The target was a ubiquitin-like domain-containing protein from Nepetoideae.

Target sequence: MEGRATTSGKSRLDQPLQHKTVVAIKSQDGDTAYYRVEREKKIGVLLSIYCKGRNIKKSDVTFIHDGVRIQPTKTFIQLGIKDGDEIDAMVHQNGGGYLC

Starting minibinder: QKNIKDFSSFLEEKINKKELQELKKLFQKEFEKLIKKLEKVSSKKELKKLDKEVDKLWEEKWKKSDNPQDIYVDIVLDNFLTIFDKEKEEKLSQ

Computed backbone of the complex, before any changes:
């Protein structure tokens, strides 16, 4: 039966080269965007896409995963991001001059 | 999960291919210098030092492309880093 029996049904291990996963970016306003990404890619372009979609500068946003600030040069694997994980996008306030 | 965007497909919507090719030319010589450095690496210490140099350079360029419309710079940098990482893995496996 096609040799799938050798995997013993372990879905995560069955695809050790599975290079895609779903990650969410949560905005402060409660909006959430979902992306299917390649796990071995560096996260920086995703962060840039988020900023472009919201027309905000990268320097005005801090991205947090598991309470830790994300470095844009890290891969999703290096960050420990798992399928369905959420990234918090924290837009900086310059003294609270906008609605929040 | 109805609005899950496949990242590769989403990027193609945002890319002007002419501008991407022009930016690749702009960064090509700098990237070639890094690849030549990688070819000359003869120890794991040297590899780690070069890897840190590349990460620092990437982060500096990523930060410089601060405006949302500068996305092409980030895409070009990511493409070059992908190639660099592949060459690095090949060197480590030898």
């Amino acid at each position: 039966m096609e040799g799938r029996a050798t995997t013993s049904g372990k879905s995560r291990l069955d695809q050790p080269l599975q290079h895609k996963t779903v990650v969410a970016i949560k905005s402060q306003d409660g909006d959430t965007a979902y992306y299917r990404v390649e796990r071995e890619k560096k996260i920086g372009v995703l962060l840039s896409i988020y900023c472009k979609g919201r027309n905000i500068k990268k320097s005005d946003v801090t991205f947090i995963h598991d309470g830790v600030r994300i470095q844009p040069t890290k891969t999703f694997i290096q960050l420990g991001i798992k399928d369905g994980d959420e990234i918090d996008a924290m837009v900086h306030q310059n003294g609270g001059g906008y609605l929040c | 999960q109805k609005n899950i965007k496949d990242f590769s497909s989403f990027l193609e919507e945002k890319i002007n291919k002419k501008e991407l090719q022009e930016l690749k030319k702009l960064f090509q010589k700098e990237f070639e210098k890094l690849i030549k450095k990688l070819e000359k690496v003869s120890s794991k210490k040297e590899l780690k030092k070069l890897d840190k140099e590349v990460d620092k350079l990437w982060e500096e360029k990523w930060k410089k492309s601060d405006n949302p419309q500068d996305i092409y710079v980030d895409i070009v940098l990511d493409n070059f880093l992908t190639i660099f990482d592949k060459e690095k893995e090949e060197k480590l496996s030898q």

Every structure and every effect on binding described here was computed, not measured.

Round 1 introduced Asp78→Phe, and the binder was predicted to bind more readily. In the binder's fourth helix, Asp78 had formed a salt bridge with target Lys41 and touched Val45. The ring gave up that bridge but spread across target Lys42, Gly44, Val45, Pro72 and Thr73, suggesting that this patch rewards nonpolar coverage. Binder Asp55 and Glu59 also gained salt bridges to target Lys74 and Arg69, respectively. This design became the parent.

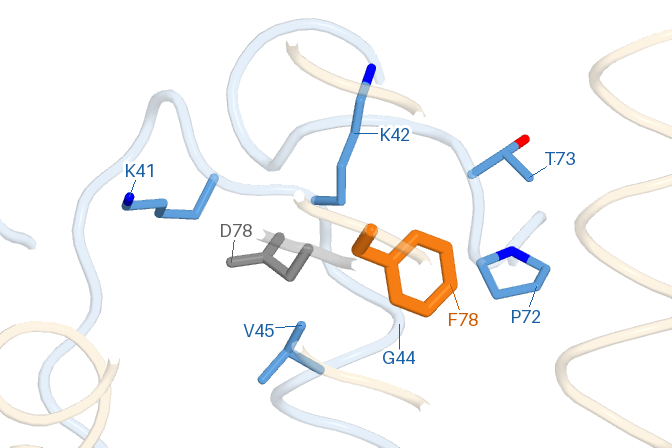
Asp78→Phe beside target Lys41, Lys42, Val45 and Pro72, with the old side chain gray, the new one orange and target residues blue. Dashes in these pictures mark polar contacts in a single prediction; the text follows the consensus of the predictions, so the two can differ.

In round 2, Ser8→Glu + Phe78→Asp + Lys88→Met came out behind the parent in the prediction. Position 8 lost its contact with target Glu38, while position 88 had no lasting contact either way. Asp78 recovered the bridge to target Lys41 but surrendered most of the ring's footprint. That reversal of round 1 was the likeliest cause.

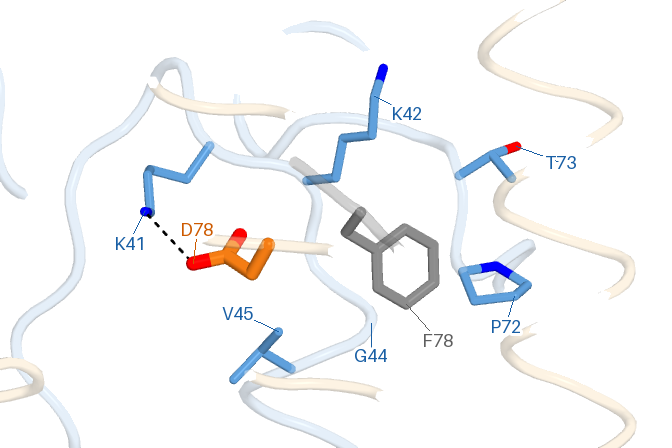
Phe78→Asp with target Lys41, Gly44, Val45 and Pro72.

The Ile4→Val mutant of round 3 was expected to bind about as well as the parent. In the binder's N-terminal loop, both side chains lay against target Val22, Tyr34, Tyr35 and Arg36, so the extra carbon seemed dispensable. The parent kept Ile4.

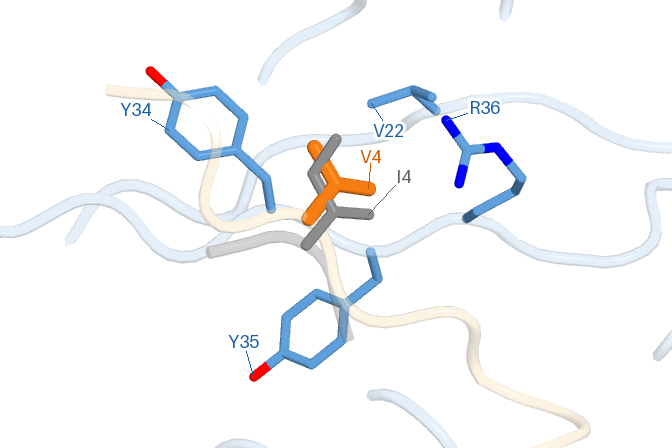
Ile4→Val against target Val22, Tyr34, Tyr35 and Arg36.

With Asp74→Asn in round 4, predicted binding fell sharply. From the fourth helix, Asp74 had hydrogen-bonded to target Ser48 and paired with Lys58. The variant could not be placed reliably, so its contacts were unknown. Asparagine is similar in size but neutral, which suggested that the charge mattered.

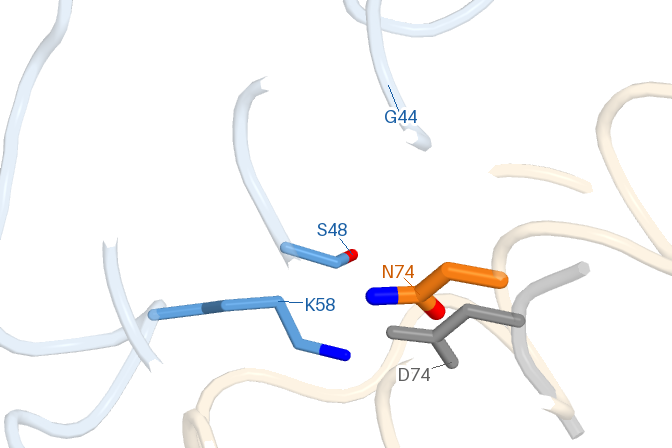
Asp74→Asn, laid onto the parent's pose, near target Gly44, Ser48 and Lys58.

Round 5's Lys5→Val was computed to finish ahead of the parent. Both residues made backbone hydrogen bonds to Tyr34 and Arg36 on a target strand and leaned against Tyr35, so local contacts did not explain the gain. Elsewhere, binder Pro68 gained a backbone hydrogen bond to target Lys52, while binder Ile71 lost touch with that lysine. Val5 was carried forward.

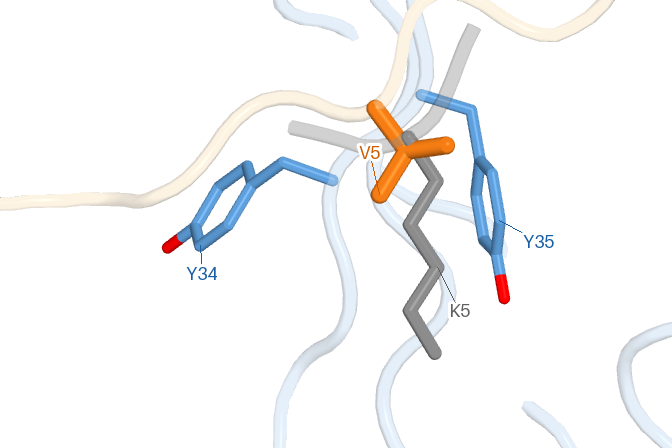
Lys5→Val beside target Tyr34 and Tyr35.

The Phe7→Lys + Glu59→Leu + Ile75→Pro mutant of round 6 was predicted to bind far less avidly than the parent. At the start of the first helix, Lys7 retained target Tyr35 and Ile49 but lost Val45 and Leu46, bringing a charge to a nonpolar surface. Leu59, in the third helix, could not pair with target Arg69. Pro75 only grazed target Val45 and may have distorted the fourth helix. Any of these swaps could have contributed.

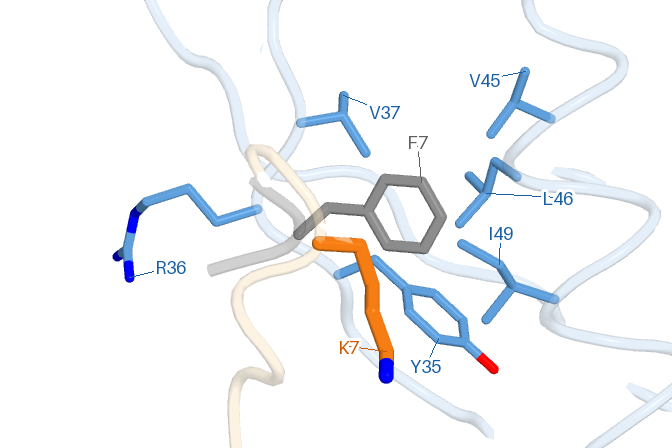
Phe7→Lys among target Tyr35, Val45, Leu46 and Ile49.

After Ile4→Leu + Ser8→Glu + Lys17→Pro in round 7, modelled binding stayed about the same. Leu4 reached the same target residues as isoleucine, again suggesting latitude among aliphatic side chains. Glu8 touched target Glu38 despite their like charges, and position 17 remained out of contact. None was adopted.

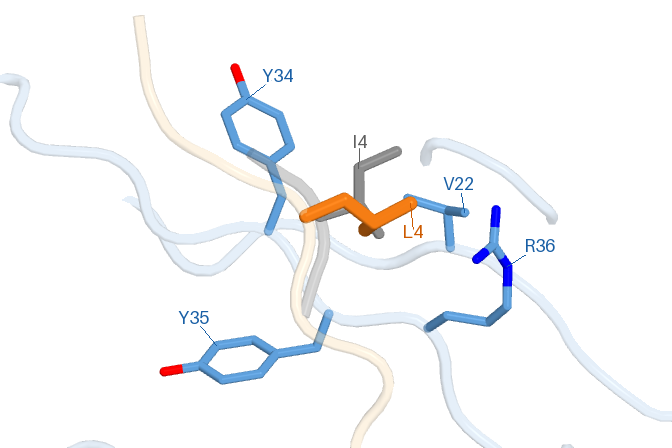
Ile4→Leu against target Val22, Tyr34, Tyr35 and Arg36.

Round 8's Ile4→Thr + Asp6→Asn + Leu81→Tyr landed far behind the parent in the prediction. The more polar Thr4 kept only target Arg36, Asn6 lost the salt bridge to target Lys20, and binder Phe7 lost its backbone hydrogen bond to Arg36. Tyr81 met target Lys42 and Thr73, as leucine had. A loosened N-terminal segment was a plausible cause, though Tyr81 could not be excluded.

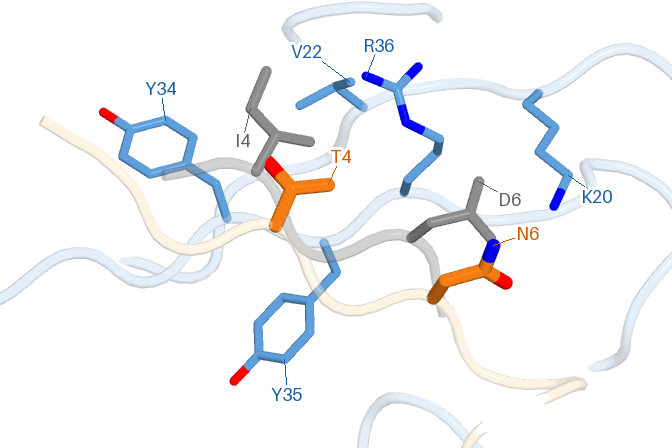
Ile4→Thr + Asp6→Asn near target Lys20, Val22, Tyr34 and Arg36.

The Leu11→Ile + Asp66→Glu + Phe78→His mutant of round 9 was expected to bind much less avidly. Leu11, in the first helix, had covered target Val45 and Ile49; isoleucine merely brushed Val45. In the loop before the fourth helix, Glu66 lost a hydrogen bond to the backbone of target Lys58. His78 hydrogen-bonded to the backbone of target Pro72 but no longer rested against Pro72 or Thr73. Reduced nonpolar contact may have underlain the drop.

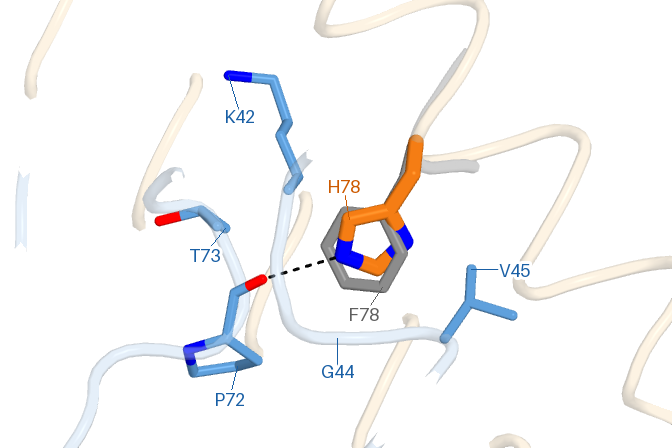
Phe78→His with target Lys42, Val45, Pro72 and Thr73.

Round 10 brought Phe7→Val + Asp66→Gly + Ile71→Leu, and predicted binding improved. Val7 exchanged target Val45 and Leu46 for Val37, keeping Tyr35, Ile49 and the backbone bond to Arg36. Gly66 made no persistent contact. In the fourth helix, Leu71 reached target Ser48 and Lys52 as well as Ile49, which isoleucine had already touched. That broader fit may have helped, but no swap was isolated. All three entered the new parent.

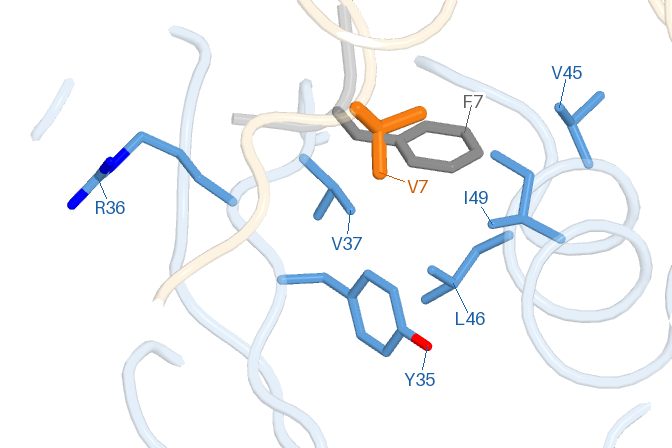
Phe7→Val among target Tyr35, Val37, Val45, Leu46 and Ile49.

In round 11, Val5→Leu was computed to be roughly level with the parent. The backbone bonds to target Tyr34 and Arg36 and the contact with Tyr35 persisted, suggesting that either aliphatic shape suited this position. Val5 stayed.

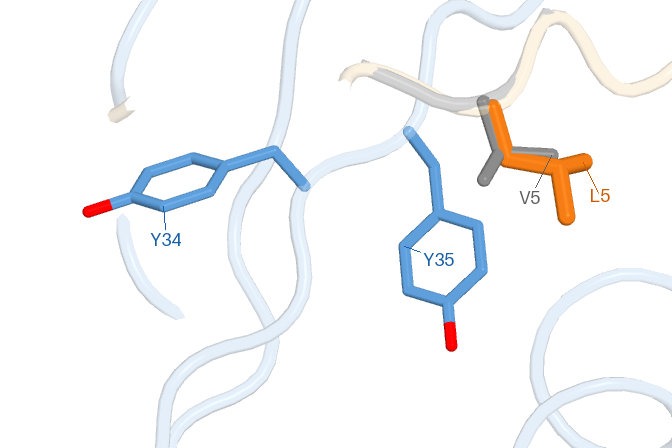
Val5→Leu beside target Tyr34 and Tyr35.

The Val5→Thr + Glu59→Gln + Leu71→Ile mutant of round 12 was predicted to bind far more weakly. It yielded no trustworthy structure, leaving the cause uncertain. The swaps put a hydroxyl where valine had met target Tyr35, removed the charge that paired with target Arg69, and undid round 10's change beside target Ile49.

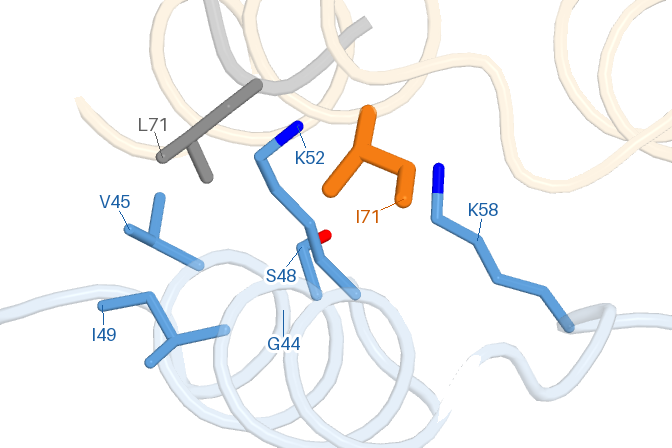
Leu71→Ile, laid onto the parent's pose, near target Ser48, Ile49 and Lys52.

With Ser8→Asp + Asp55→Glu + Phe78→Ile in round 13, modelled binding declined. Asp8 gained salt bridges to target Lys20 and Lys41, though it sat near the like-charged Glu38. In the third helix, Glu55 lost aspartate's links to target Thr73 and Lys74. Ile78 fell short of target Pro72 and Thr73, and binder Glu59 lost its bridge to Arg69. Losses along this target loop apparently outweighed the new bridges.

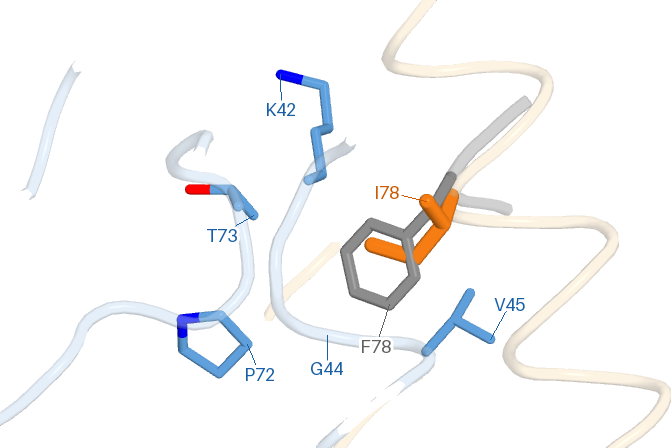
Phe78→Ile with target Lys42, Val45, Pro72 and Thr73.

Round 14's Asn3→Lys + Ser8→Asn + Asp74→Glu was expected to trail the parent by a wide margin. Position 3 still only skimmed target Tyr34, and Asn8 gained a hydrogen bond to target Glu38. Glu74 preserved the polar bonds to target Ser48 and Lys58 but no longer sat snugly against Ser48. These modest changes did not clearly explain the drop, although side-chain length at 74 may have mattered alongside charge.

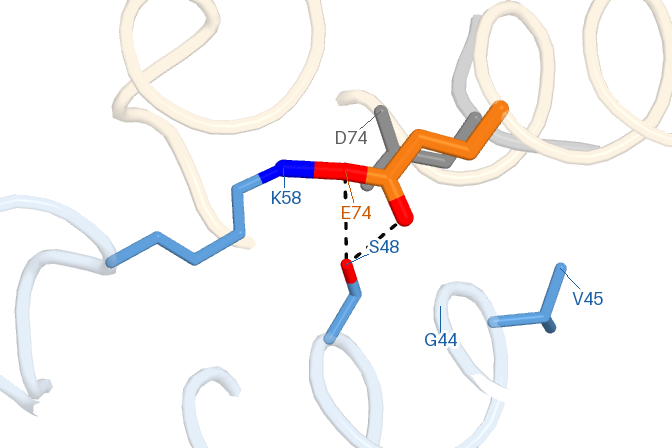
Asp74→Glu near target Ser48 and Lys58.

The Leu81→Trp mutant of round 15 was predicted to bind much less avidly than the parent. Both residues met target Lys42 and Thr73 from the fourth helix, so the contacts offered no explanation. Together with Tyr81 in round 8, the result hinted that large rings fit poorly here.

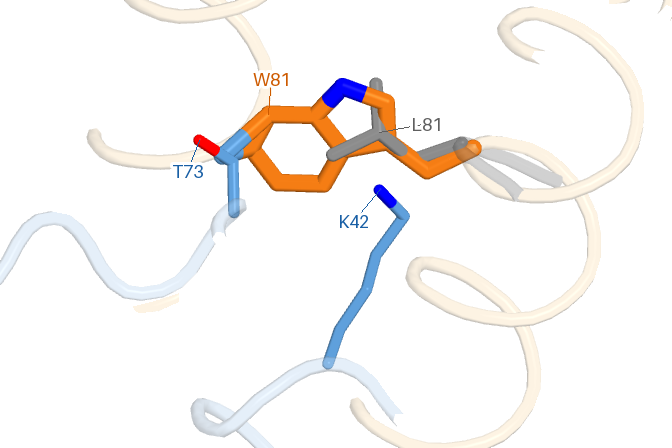
Leu81→Trp beside target Lys42 and Thr73, with the old binder laid onto the new pose.

Round 16 applied Gln28→Leu + Ile75→Val + Phe78→Asp, and predicted binding weakened. Position 28, in the second helix, had no stable contact before or after. Val75 hardly reached target Val45, which isoleucine had covered. Asp78 retained only Val45, this time without a bridge to target Lys41. Losing the ring probably contributed, as in round 2.

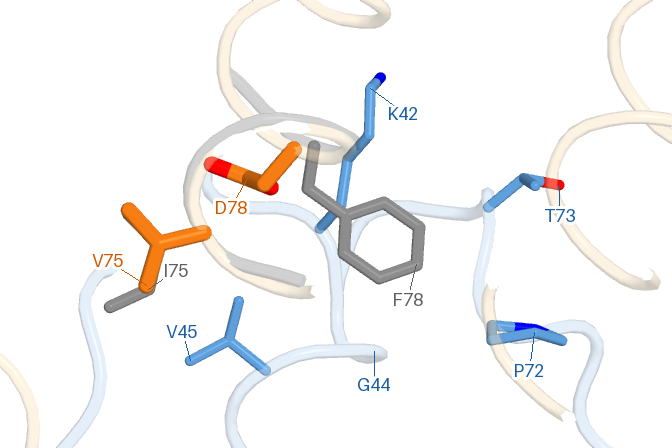
Phe78→Asp + Ile75→Val with target Lys42, Val45, Pro72 and Thr73.

The best design was the parent from round 10, carrying Lys5→Val + Phe7→Val + Asp66→Gly + Ile71→Leu + Asp78→Phe. It was predicted to bind far better than the start, with a confidently modelled interface.

Final minibinder: QKNIVDVSSFLEEKINKKELQELKKLFQKEFEKLIKKLEKVSSKKELKKLDKEVDKLWEEKWKKSGNPQDLYVDIVLFNFLTIFDKEKEEKLSQ

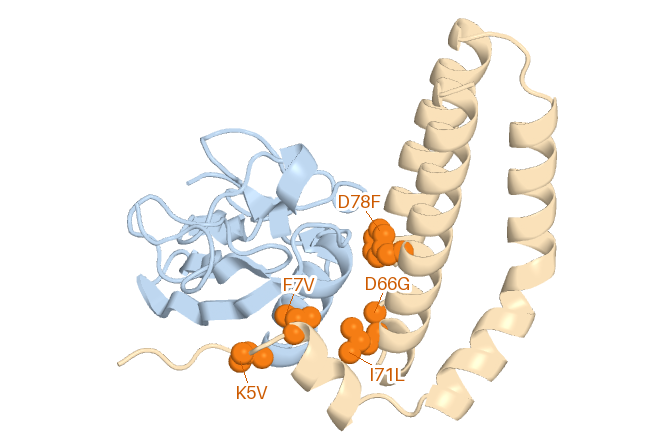
The final complex, with the target pale blue, the binder pale orange and side chains that differ from the start as orange spheres.

The predictions favored a binder that gripped the target's Tyr34–Arg36 strand, the helix around Val45 and the loop around Pro72. Along the strand, that meant backbone hydrogen bonds from binder positions 5 and 7, with Ile, Val or Leu at 4 and Val or Leu at 5. The best design also had Val7, and Asp6 paired with target Lys20. Against the helix and loop, the clearest preference was Phe78, accompanied by Leu71, Ile75 and Leu81. Binder Trp62, never varied, contacted target Gly44, Leu47, Ser48, Lys58 and Pro72.

Among charged residues, the predictions favored Asp74 facing target Ser48 and Lys58. Asp55 and Glu59, opposite target Lys74 and Arg69, also looked worth keeping, though they were changed only in combinations. Single swaps argued against Asn74, Trp81 and Asp78. Combined swaps cast less certain doubt on Glu74, Tyr81, His or Ile at 78, polar side chains at 4, 5 and 7, and proline at 75.